The target is a cytoplasmic protein from Sutterellaceae, and the sequence used may be just one of its domains. The binding site spans one face of a helix and a neighbouring stretch of strand and loop. Nothing here has been tested in the laboratory: all structures and changes in binding are computational predictions.

Target sequence: MADLNGLNTEMDAGNLFEEKIVSDRKIGTIRVMTPVKDDGTRDESRKMIFVGEAQIMTHMGALPINFEIPAETLAEAVKGYGAAAKQGVEDTLKKLEDLREQAAHRIVTPGSEGFQVPPAQGGNGSGLVGL

Starting minibinder, 89 residues: SEEEVQQIIEVAIQMAEKEDDPEIVVRFLKYLIKLSDSLNIEKLERMIKIAERIMELIKDSKDPKDKKYYAILKRQYKELKRLLEEARQ

Modelled complex:
């Protein structure tokens, strides 16, 4: 481990899942992640995880989307698939908007770490700006 | 990238075009309007039609939630019309 410069190459035996793909052959797939112990038996102390995958056709090609489906059973995941896909797209839109807001606030001007317009420059006629 | 931004915008519009739930449409339009620098005339026209369709679906509803969403959609519609006029100049 130390010889790999801190690179972690050890699998986490406490976080194992058995995965299968379920498809309706129409709108997409669900990756069914079933927790297992390191002896291969079902780990009933951990919840199943369901991840939806769909490809949405656009004029720019297919856009793959992945979204976690809040569910405890496959039947619940199938029922909630559409709602989870819509929530995933909404969350992506929100993240894009947040990233654009962050970029707007990080525009740096010379001396801008704490930069402030000097009062004399900001003064309206009284400032004197005669600065 | 801007290509990725355009792809997700197109997906969101396609989903909203098929969506009948006013709450979901309002949320999609909210974020799409905030990304207006990435919207062209064609996308604005589609979003206007989405707002019009949902407003028509709920215009006679007595559900207080639908009345709330109608008011929000009316404001979004007005903003979309303003953005469309600006883009046509």
């Amino acid at each position: 481990m130390a010889d790999l410069n801190g690179l972690n190459t050890e699998m986490d035996a406490g976080n194992l899942f058995e995965e299968k793909i379920v498809s309706d052959r129409k709108i997409g797939t669900i990756r069914v992640m079933t927790p297992v112990k390191d002896d291969g038996t079902r780990d009933e102390s951990r919840k199943m995880i369901f991840v939806g995958e769909a490809q949405i056709m656009t004029h720019m090609g297919a856009l793959p989307i992945n979204f976690e489906i809040p569910a405890e059973t496959l039947a619940e995941a199938v029922k909630g698939y559409g709602a989870a896909a819509k929530q995933g797209v909404e969350d992506t839109l929100k993240k894009l908007e947040d990233l654009r807001e962050q970029a707007a606030h990080r525009i740096v001007t010379p001396g801008s770490e704490g930069f402030q317009v000097p009062p004399a420059q900001g003064g309206n006629g009284s400032g004197l700006v005669g600065l | 990238s801007e290509e990725e931004v355009q792809q997700i915008i197109e997906v969101a519009i396609q989903m909203a075009e098929k969506e009948d739930d006013p709450e979901i449409v309002v949320r999609f339009l909210k974020y799409l309007i905030k990304l207006s620098d990435s919207l062209n005339i064609e996308k604005l026209e589609r979003m206007i039609k989405i707002a019009e369709r949902i407003m028509e679906l709920i215009k006679d509803s007595k559900d207080p939630k639908d009345k709330k969403y109608y008011a929000i959609l009316k404001r979004q519609y007005k903003e979309l019309k303003r953005l469309l006029e600006e883009a046509r100049q």

The binder's first helix lies against target residues Ile56 to Leu63 and the largely nonpolar face of the target helix. Its second helix runs beside the target's Lys86, Glu90, Glu97 and Arg100. Below, all mutations and residues numbered up to 40 belong to the binder, and residues from 56 upward belong to the target. Each trial is made from and compared with the working design, the best so far, which changes only when a trial beats it.

## Trial 1

Q14V, F28R and L32D are together predicted to be very harmful. Gln14 only grazes the target, but Phe28 rests against Lys86, Val89 and Glu90, and Leu32 against Leu93. The variant has no reliable placement, possibly because two charges now face a largely nonpolar patch.

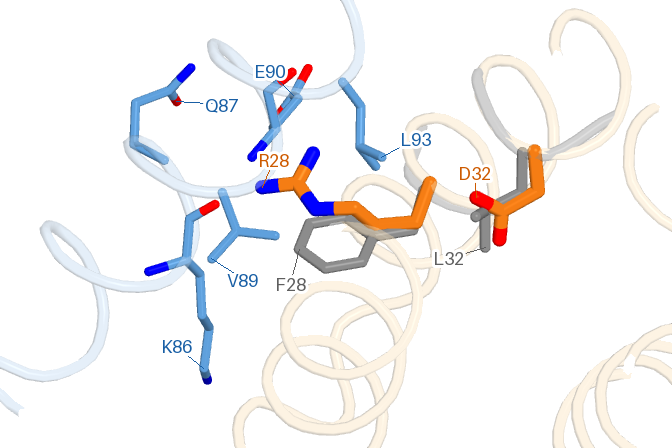
F28R and L32D, overlaid on the earlier pose near Val89, Glu90 and Leu93, with old side chains gray, new ones orange and target residues blue. Only one of the repeated predictions is pictured each time, with dashes for its possible hydrogen bonds; some don't hold up in repeat predictions, and the text doesn't count them.

## Trial 2

With E10S and L35Y, the binder underperforms badly in silico. Glu10 ordinarily touches Thr58, while Leu35 fits against Leu96, Glu97 and Arg100. No dependable complex emerges, so the shortened side chain and the bulkier one cannot be judged separately.

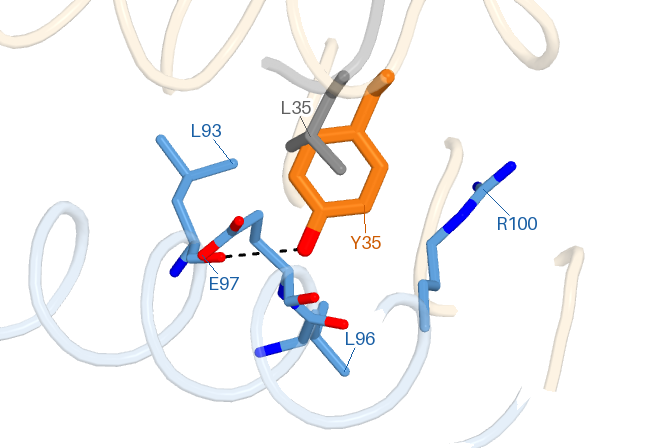
L35Y beside target Leu93, Leu96, Glu97 and Arg100.

## Trial 3

R27K, F28M and S38G come out far behind in the prediction. They alter Arg27's salt bridge to Glu90, Phe28's aromatic contact and Ser38's hydrogen bond to Arg100. Although lysine keeps the charge and methionine stays hydrophobic, the binding mode becomes uncertain.

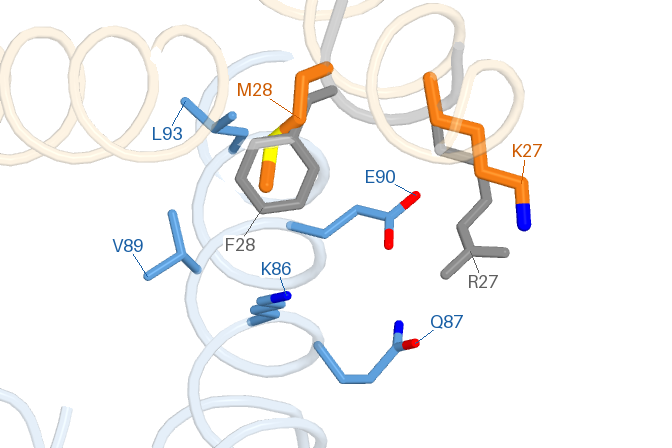
F28M and R27K near target Lys86, Val89 and Glu90.

## Trial 4

R27V alone is predicted to bind much more weakly. Arg27 lies along Glu90 and pairs with its charge, whereas valine's short side chain can form neither a salt bridge nor a hydrogen bond. The binder no longer docks convincingly, suggesting that this polar link helps position it.

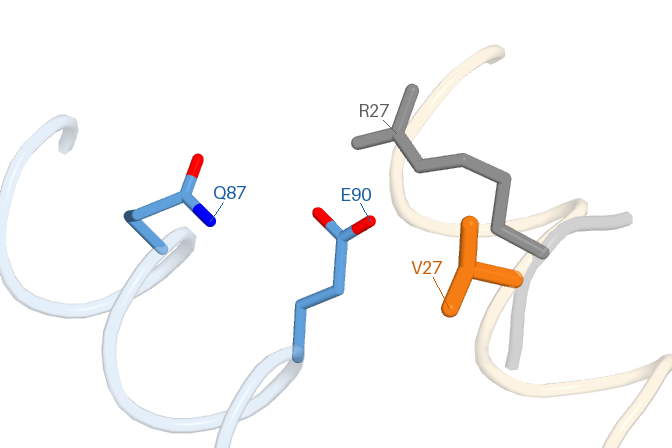
R27V with target Gln87 and Glu90.

## Trial 5

The pair R27Q and L35A underperforms by a wide margin in silico. Glutamine removes the charge facing Glu90, and alanine removes most of the side chain covering Leu96. Either loss could explain why no clear pose is found.

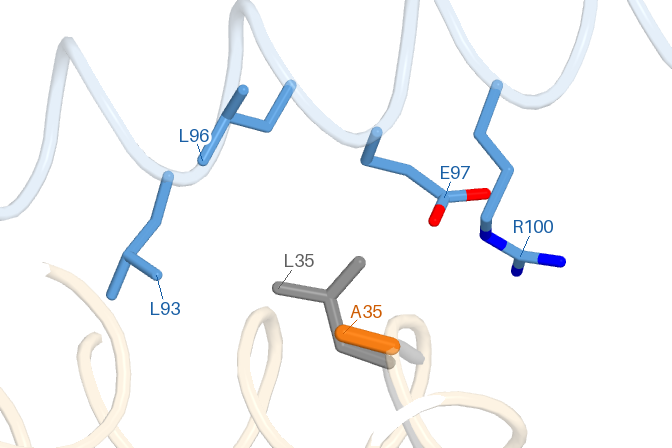
L35A near target Leu96, Glu97 and Arg100.

## Trial 6

E2D with F28L is predicted to be strongly harmful. Asp2 lacks Glu2's salt bridge to Arg100, and Leu28 gives up the ring's contacts with Lys86, Val89 and Glu90, merely brushing Leu93. The binder shifts, parting Met15 from Ala85 and Leu35 from Glu97. Leucine may fill the ring's space poorly, though its effect is not isolated.

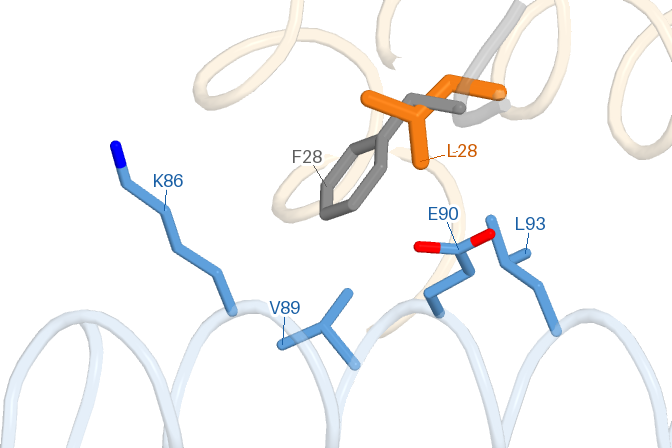
F28L among target Lys86, Val89, Glu90 and Leu93.

## Trial 7

Combining E19D, R27S and L32D leaves the binder behind in the prediction. Asp19 preserves the salt bridge to Lys86, but Ser27 offers Glu90 only a hydrogen bond, and Asp32 nearly loses touch with Leu93. These changes probably outweigh a new contact between Ile8 and Leu96. Still, a pose survives here with both Arg27 and Leu32 replaced.

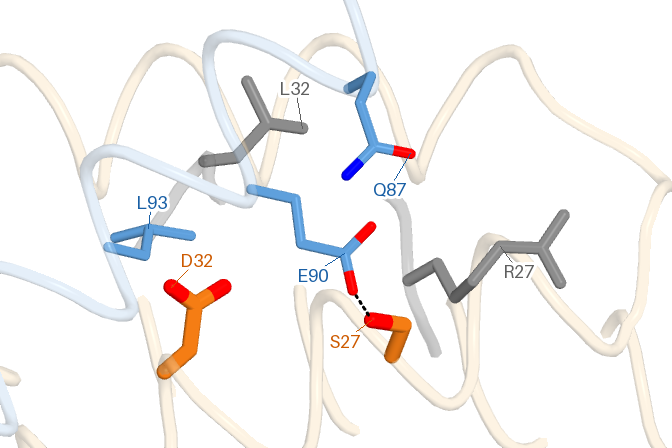
R27S and L32D near target Glu90 and Leu93.

## Trial 8

A variant carrying Q14L, M15E and F28M is predicted to bind far more weakly. Gln14 is peripheral, but Met15 and Phe28 both cover Lys86 and Val89, with Met15 also reaching Ala85. Adding a charge and removing a ring may disrupt this shared patch, but the placement is too uncertain to tell.

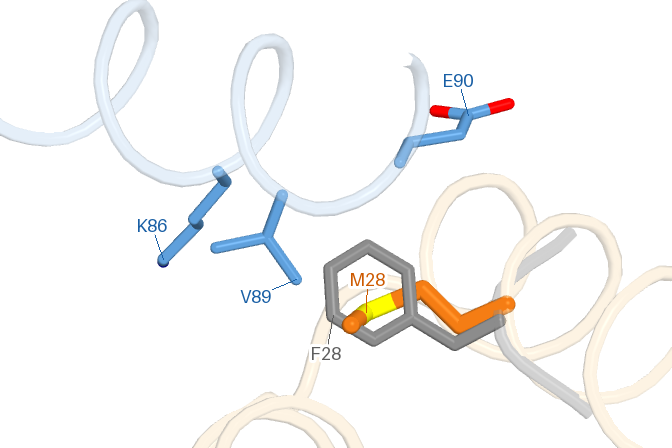
F28M beside target Lys86, Val89 and Glu90.

## Trial 9

V11Q, F28Q and S38W underperform severely in silico, with no trustworthy pose. Val11 normally nestles among Ile56, Leu63 and Val89, a hydrophobic setting that should suit glutamine poorly. Phe28's ring and Ser38's hydrogen bond disappear too, so the cause remains open.

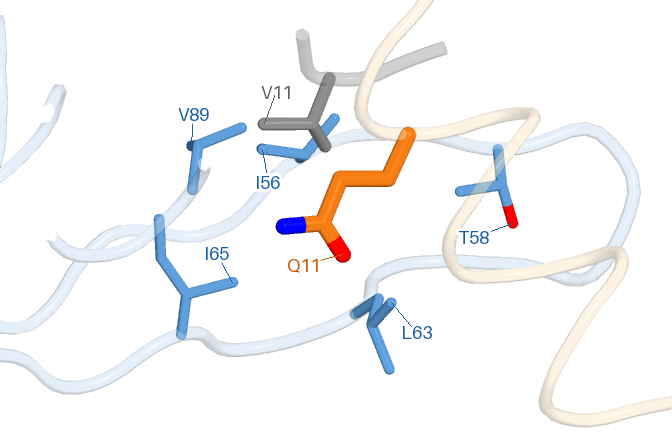
V11Q among target Ile56, Leu63 and Val89.

## Trial 10

The prediction puts Y31F with L35A far behind. Tyr31 lies across Glu90, Leu93 and Lys94, and phenylalanine keeps its ring but drops the hydroxyl. As in the other trial containing L35A, docking is unresolved, which hints that Leu35's bulk matters.

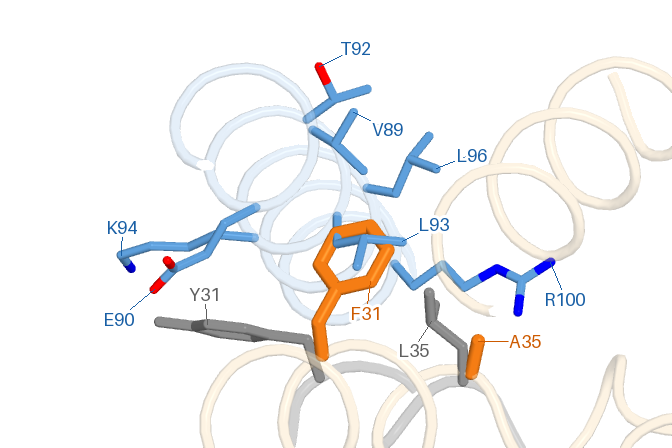
Y31F and L35A, overlaid on the earlier pose near target Glu90, Leu93, Lys94 and Leu96.

## Trial 11

S38Y is predicted to be harmless, with no clear gain. Ser38's hydrogen bond to Arg100 gives way to a glancing contact, and the binder shifts. Asp37 takes over from Glu2 as Arg100's salt-bridge partner, and Ile8 reaches Leu63, so gains and losses may cancel. The working design stays unchanged.

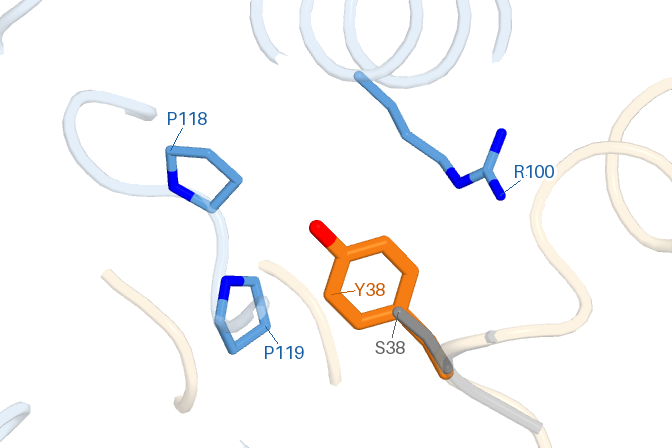
S38Y near target Arg100, Pro118 and Pro119, with the old binder overlaid on the new pose.

## Trial 12

With M15I, F28L and N40D, binding is predicted to be weaker. Ile15 keeps Lys86 and Val89 but misses Ala85, while Leu28 retains only Glu90. Position 40 makes no lasting target contact in either form, so thinner coverage around Val89 is the likelier explanation.

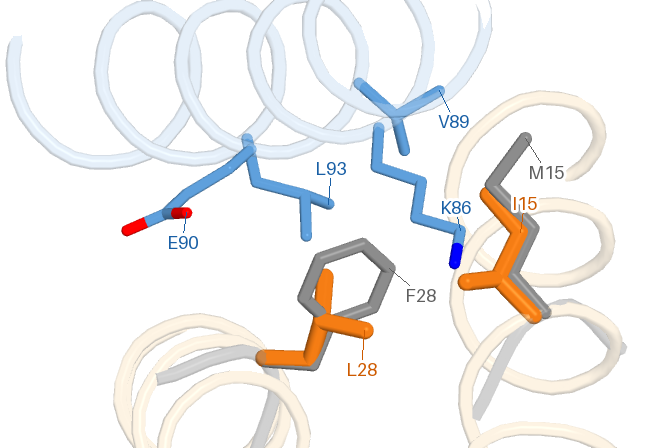
M15I and F28L near target Lys86, Val89 and Glu90, with the old binder overlaid on the new pose.

## Trial 13

S38D outperforms the working design in silico. The hydrogen bond to Arg100 becomes a salt bridge, as aspartate supplies the opposite charge on a similarly short side chain. This apparently outweighs the loss of Ile8's contact with Leu93. S38D is carried forward.

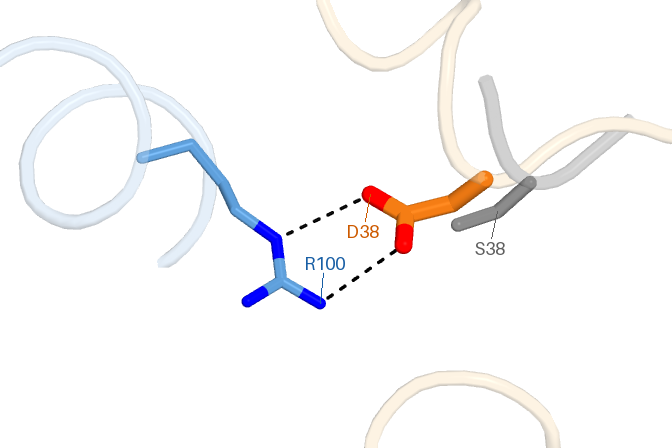
S38D facing target Arg100.

## Trial 14

Q7M and E19D together are predicted to bind more tightly. Gln7 touches Met60 and Leu63, and Met7 adds Gly61 and Ala62, its flexible nonpolar chain plausibly suiting this loop and strand. Asp19 maintains the salt bridge to Lys86, and Val11 picks up contact with Val89. The contacts point toward Met7, but neither mutation is tried alone. Both join the working design.

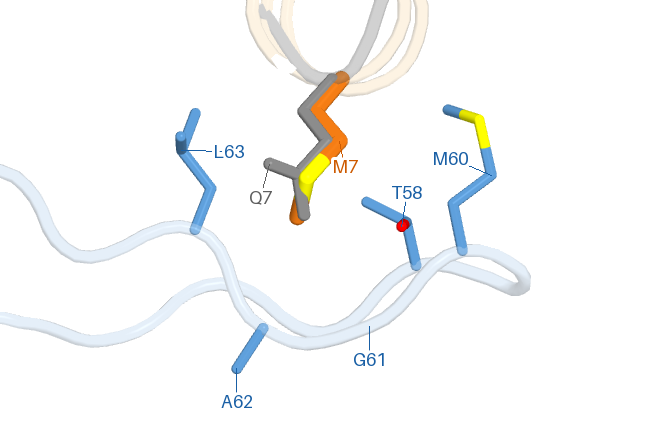
Q7M against target Met60, Gly61, Ala62 and Leu63.

## Trial 15

E2W, Y31H and K34R come out ahead in the prediction. Trp2 loses the salt bridge to Arg100 and finds no stable partner. His31 keeps tyrosine's contacts, extends to Glu97 and hydrogen-bonds to both Glu90 and Glu97. Arg34 adds a salt bridge to Glu97, which Lys34 simply touches, and Ile8 gains contact with Val89. Better pairing with the two glutamates may explain the shared gain, and all three mutations are kept.

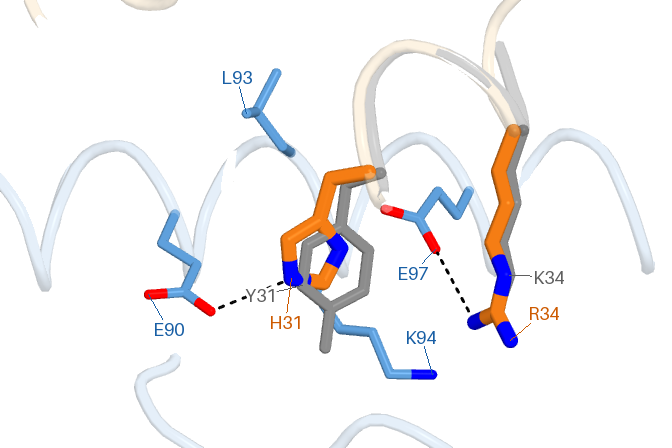
Y31H and K34R along target Glu90, Leu93, Lys94 and Glu97.

## Trial 16

Adding D19Y and L35I is predicted to do substantial harm. Tyr19 leans against Lys86 but cannot form aspartate's salt bridge, while Ile35 meets Leu96 and Glu97 as leucine does. Ile24 gains contact with Lys86, but Ile8 loses Val89 and His31 no longer rests against Glu97. The missing charge pair is a plausible cause, although isoleucine's different branching may contribute.

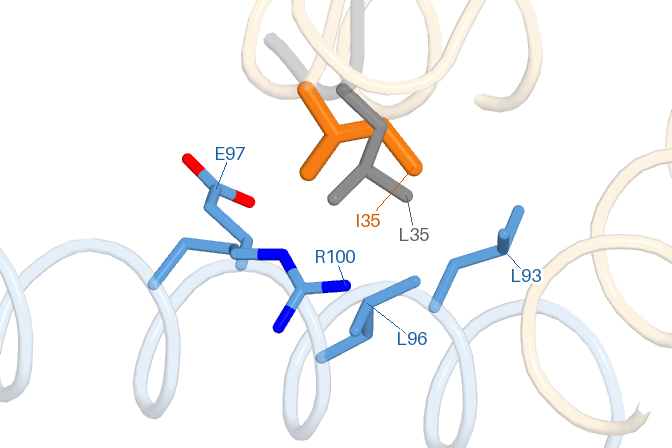
L35I near target Leu96 and Glu97.

## Trial 17

E10L with F28L falls far behind in the prediction. In the working design, Glu10 lies against Thr58 and Met60, and Phe28 against Lys86 and Val89. The variant cannot be placed reliably, and it is another setback involving F28L, again with a second mutation clouding the cause.

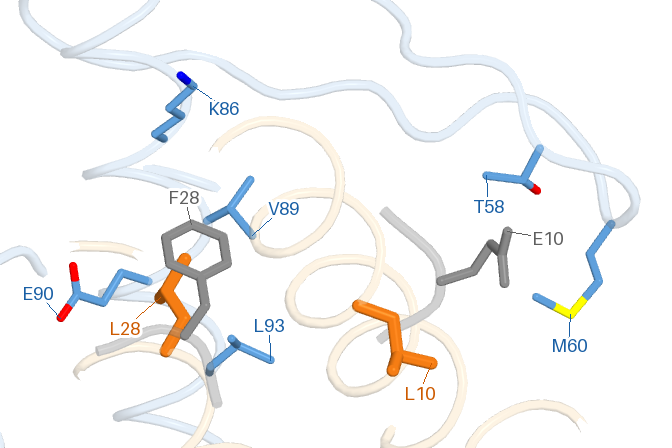
F28L and E10L, overlaid on the earlier pose near target Thr58, Met60, Lys86 and Val89.

## Trial 18

V11A, I24R and F28Y underperform heavily in silico. Ala11 keeps Ile56 but loses Leu63 and Val89, and Arg24, like Ile24, only skims the target. Tyr28 leaves Lys86 and Val89 for Leu93 and Glu90, hydrogen-bonding to the latter. The binder shifts, separating Ile8 from Val89 and His31 from Glu90. The new hydrogen bond seems a poor trade for so much hydrophobic contact.

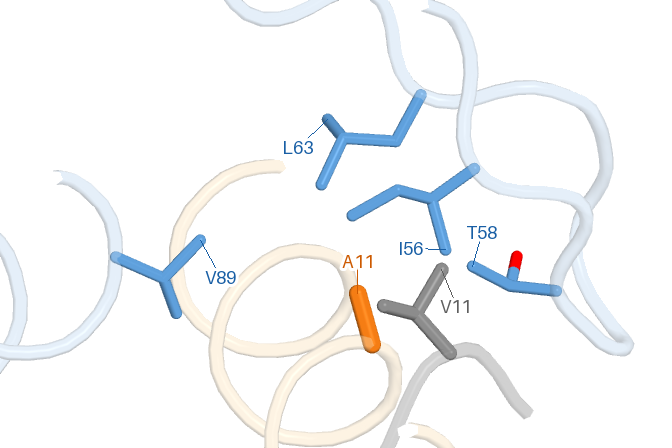
V11A among target Ile56, Leu63 and Val89.

## The final design

The best design overall comes from trial 15 and carries E2W, Q7M, E19D, Y31H, K34R and S38D. It is predicted to bind far more tightly than the start, with a confidently modelled interface.

Final sequence: SWEEVQMIIEVAIQMAEKDDDPEIVVRFLKHLIRLSDDLNIEKLERMIKIAERIMELIKDSKDPKDKKYYAILKRQYKELKRLLEEARQ

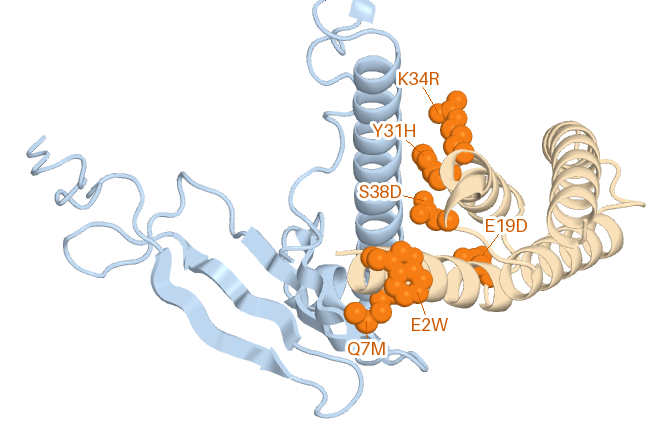
The final complex, with the target pale blue, the binder pale orange and side chains that differ from the start as orange spheres.

## What the target wants

The predictions favor a hydrophobic centre bordered by matched charges. On the binder, Val5, Met7, Ile8, Val11, Ala12 and Met15, together with Phe28, Leu32 and Leu35, cover the target's nonpolar surface, chiefly Ile56, Met60, Leu63, Val89, Leu93 and Leu96. Around them, the favored design has acids at binder positions 19 and 38 for Lys86 and Arg100, arginines at 27 and 34 for Glu90 and Glu97, and a histidine at 31 that hydrogen-bonds to both glutamates. The clearest evidence concerns Arg27 and Asp38, whose positions are probed by single mutations. The salt bridge from position 2 appears dispensable.

The predictions argue against removing the charge at binder positions 19 or 27, and against shrinking the central side chains or making them polar. Every variant that replaces Val11, Met15, Phe28, Leu32 or Leu35 comes out behind, even with a similar residue, although each also carries other mutations.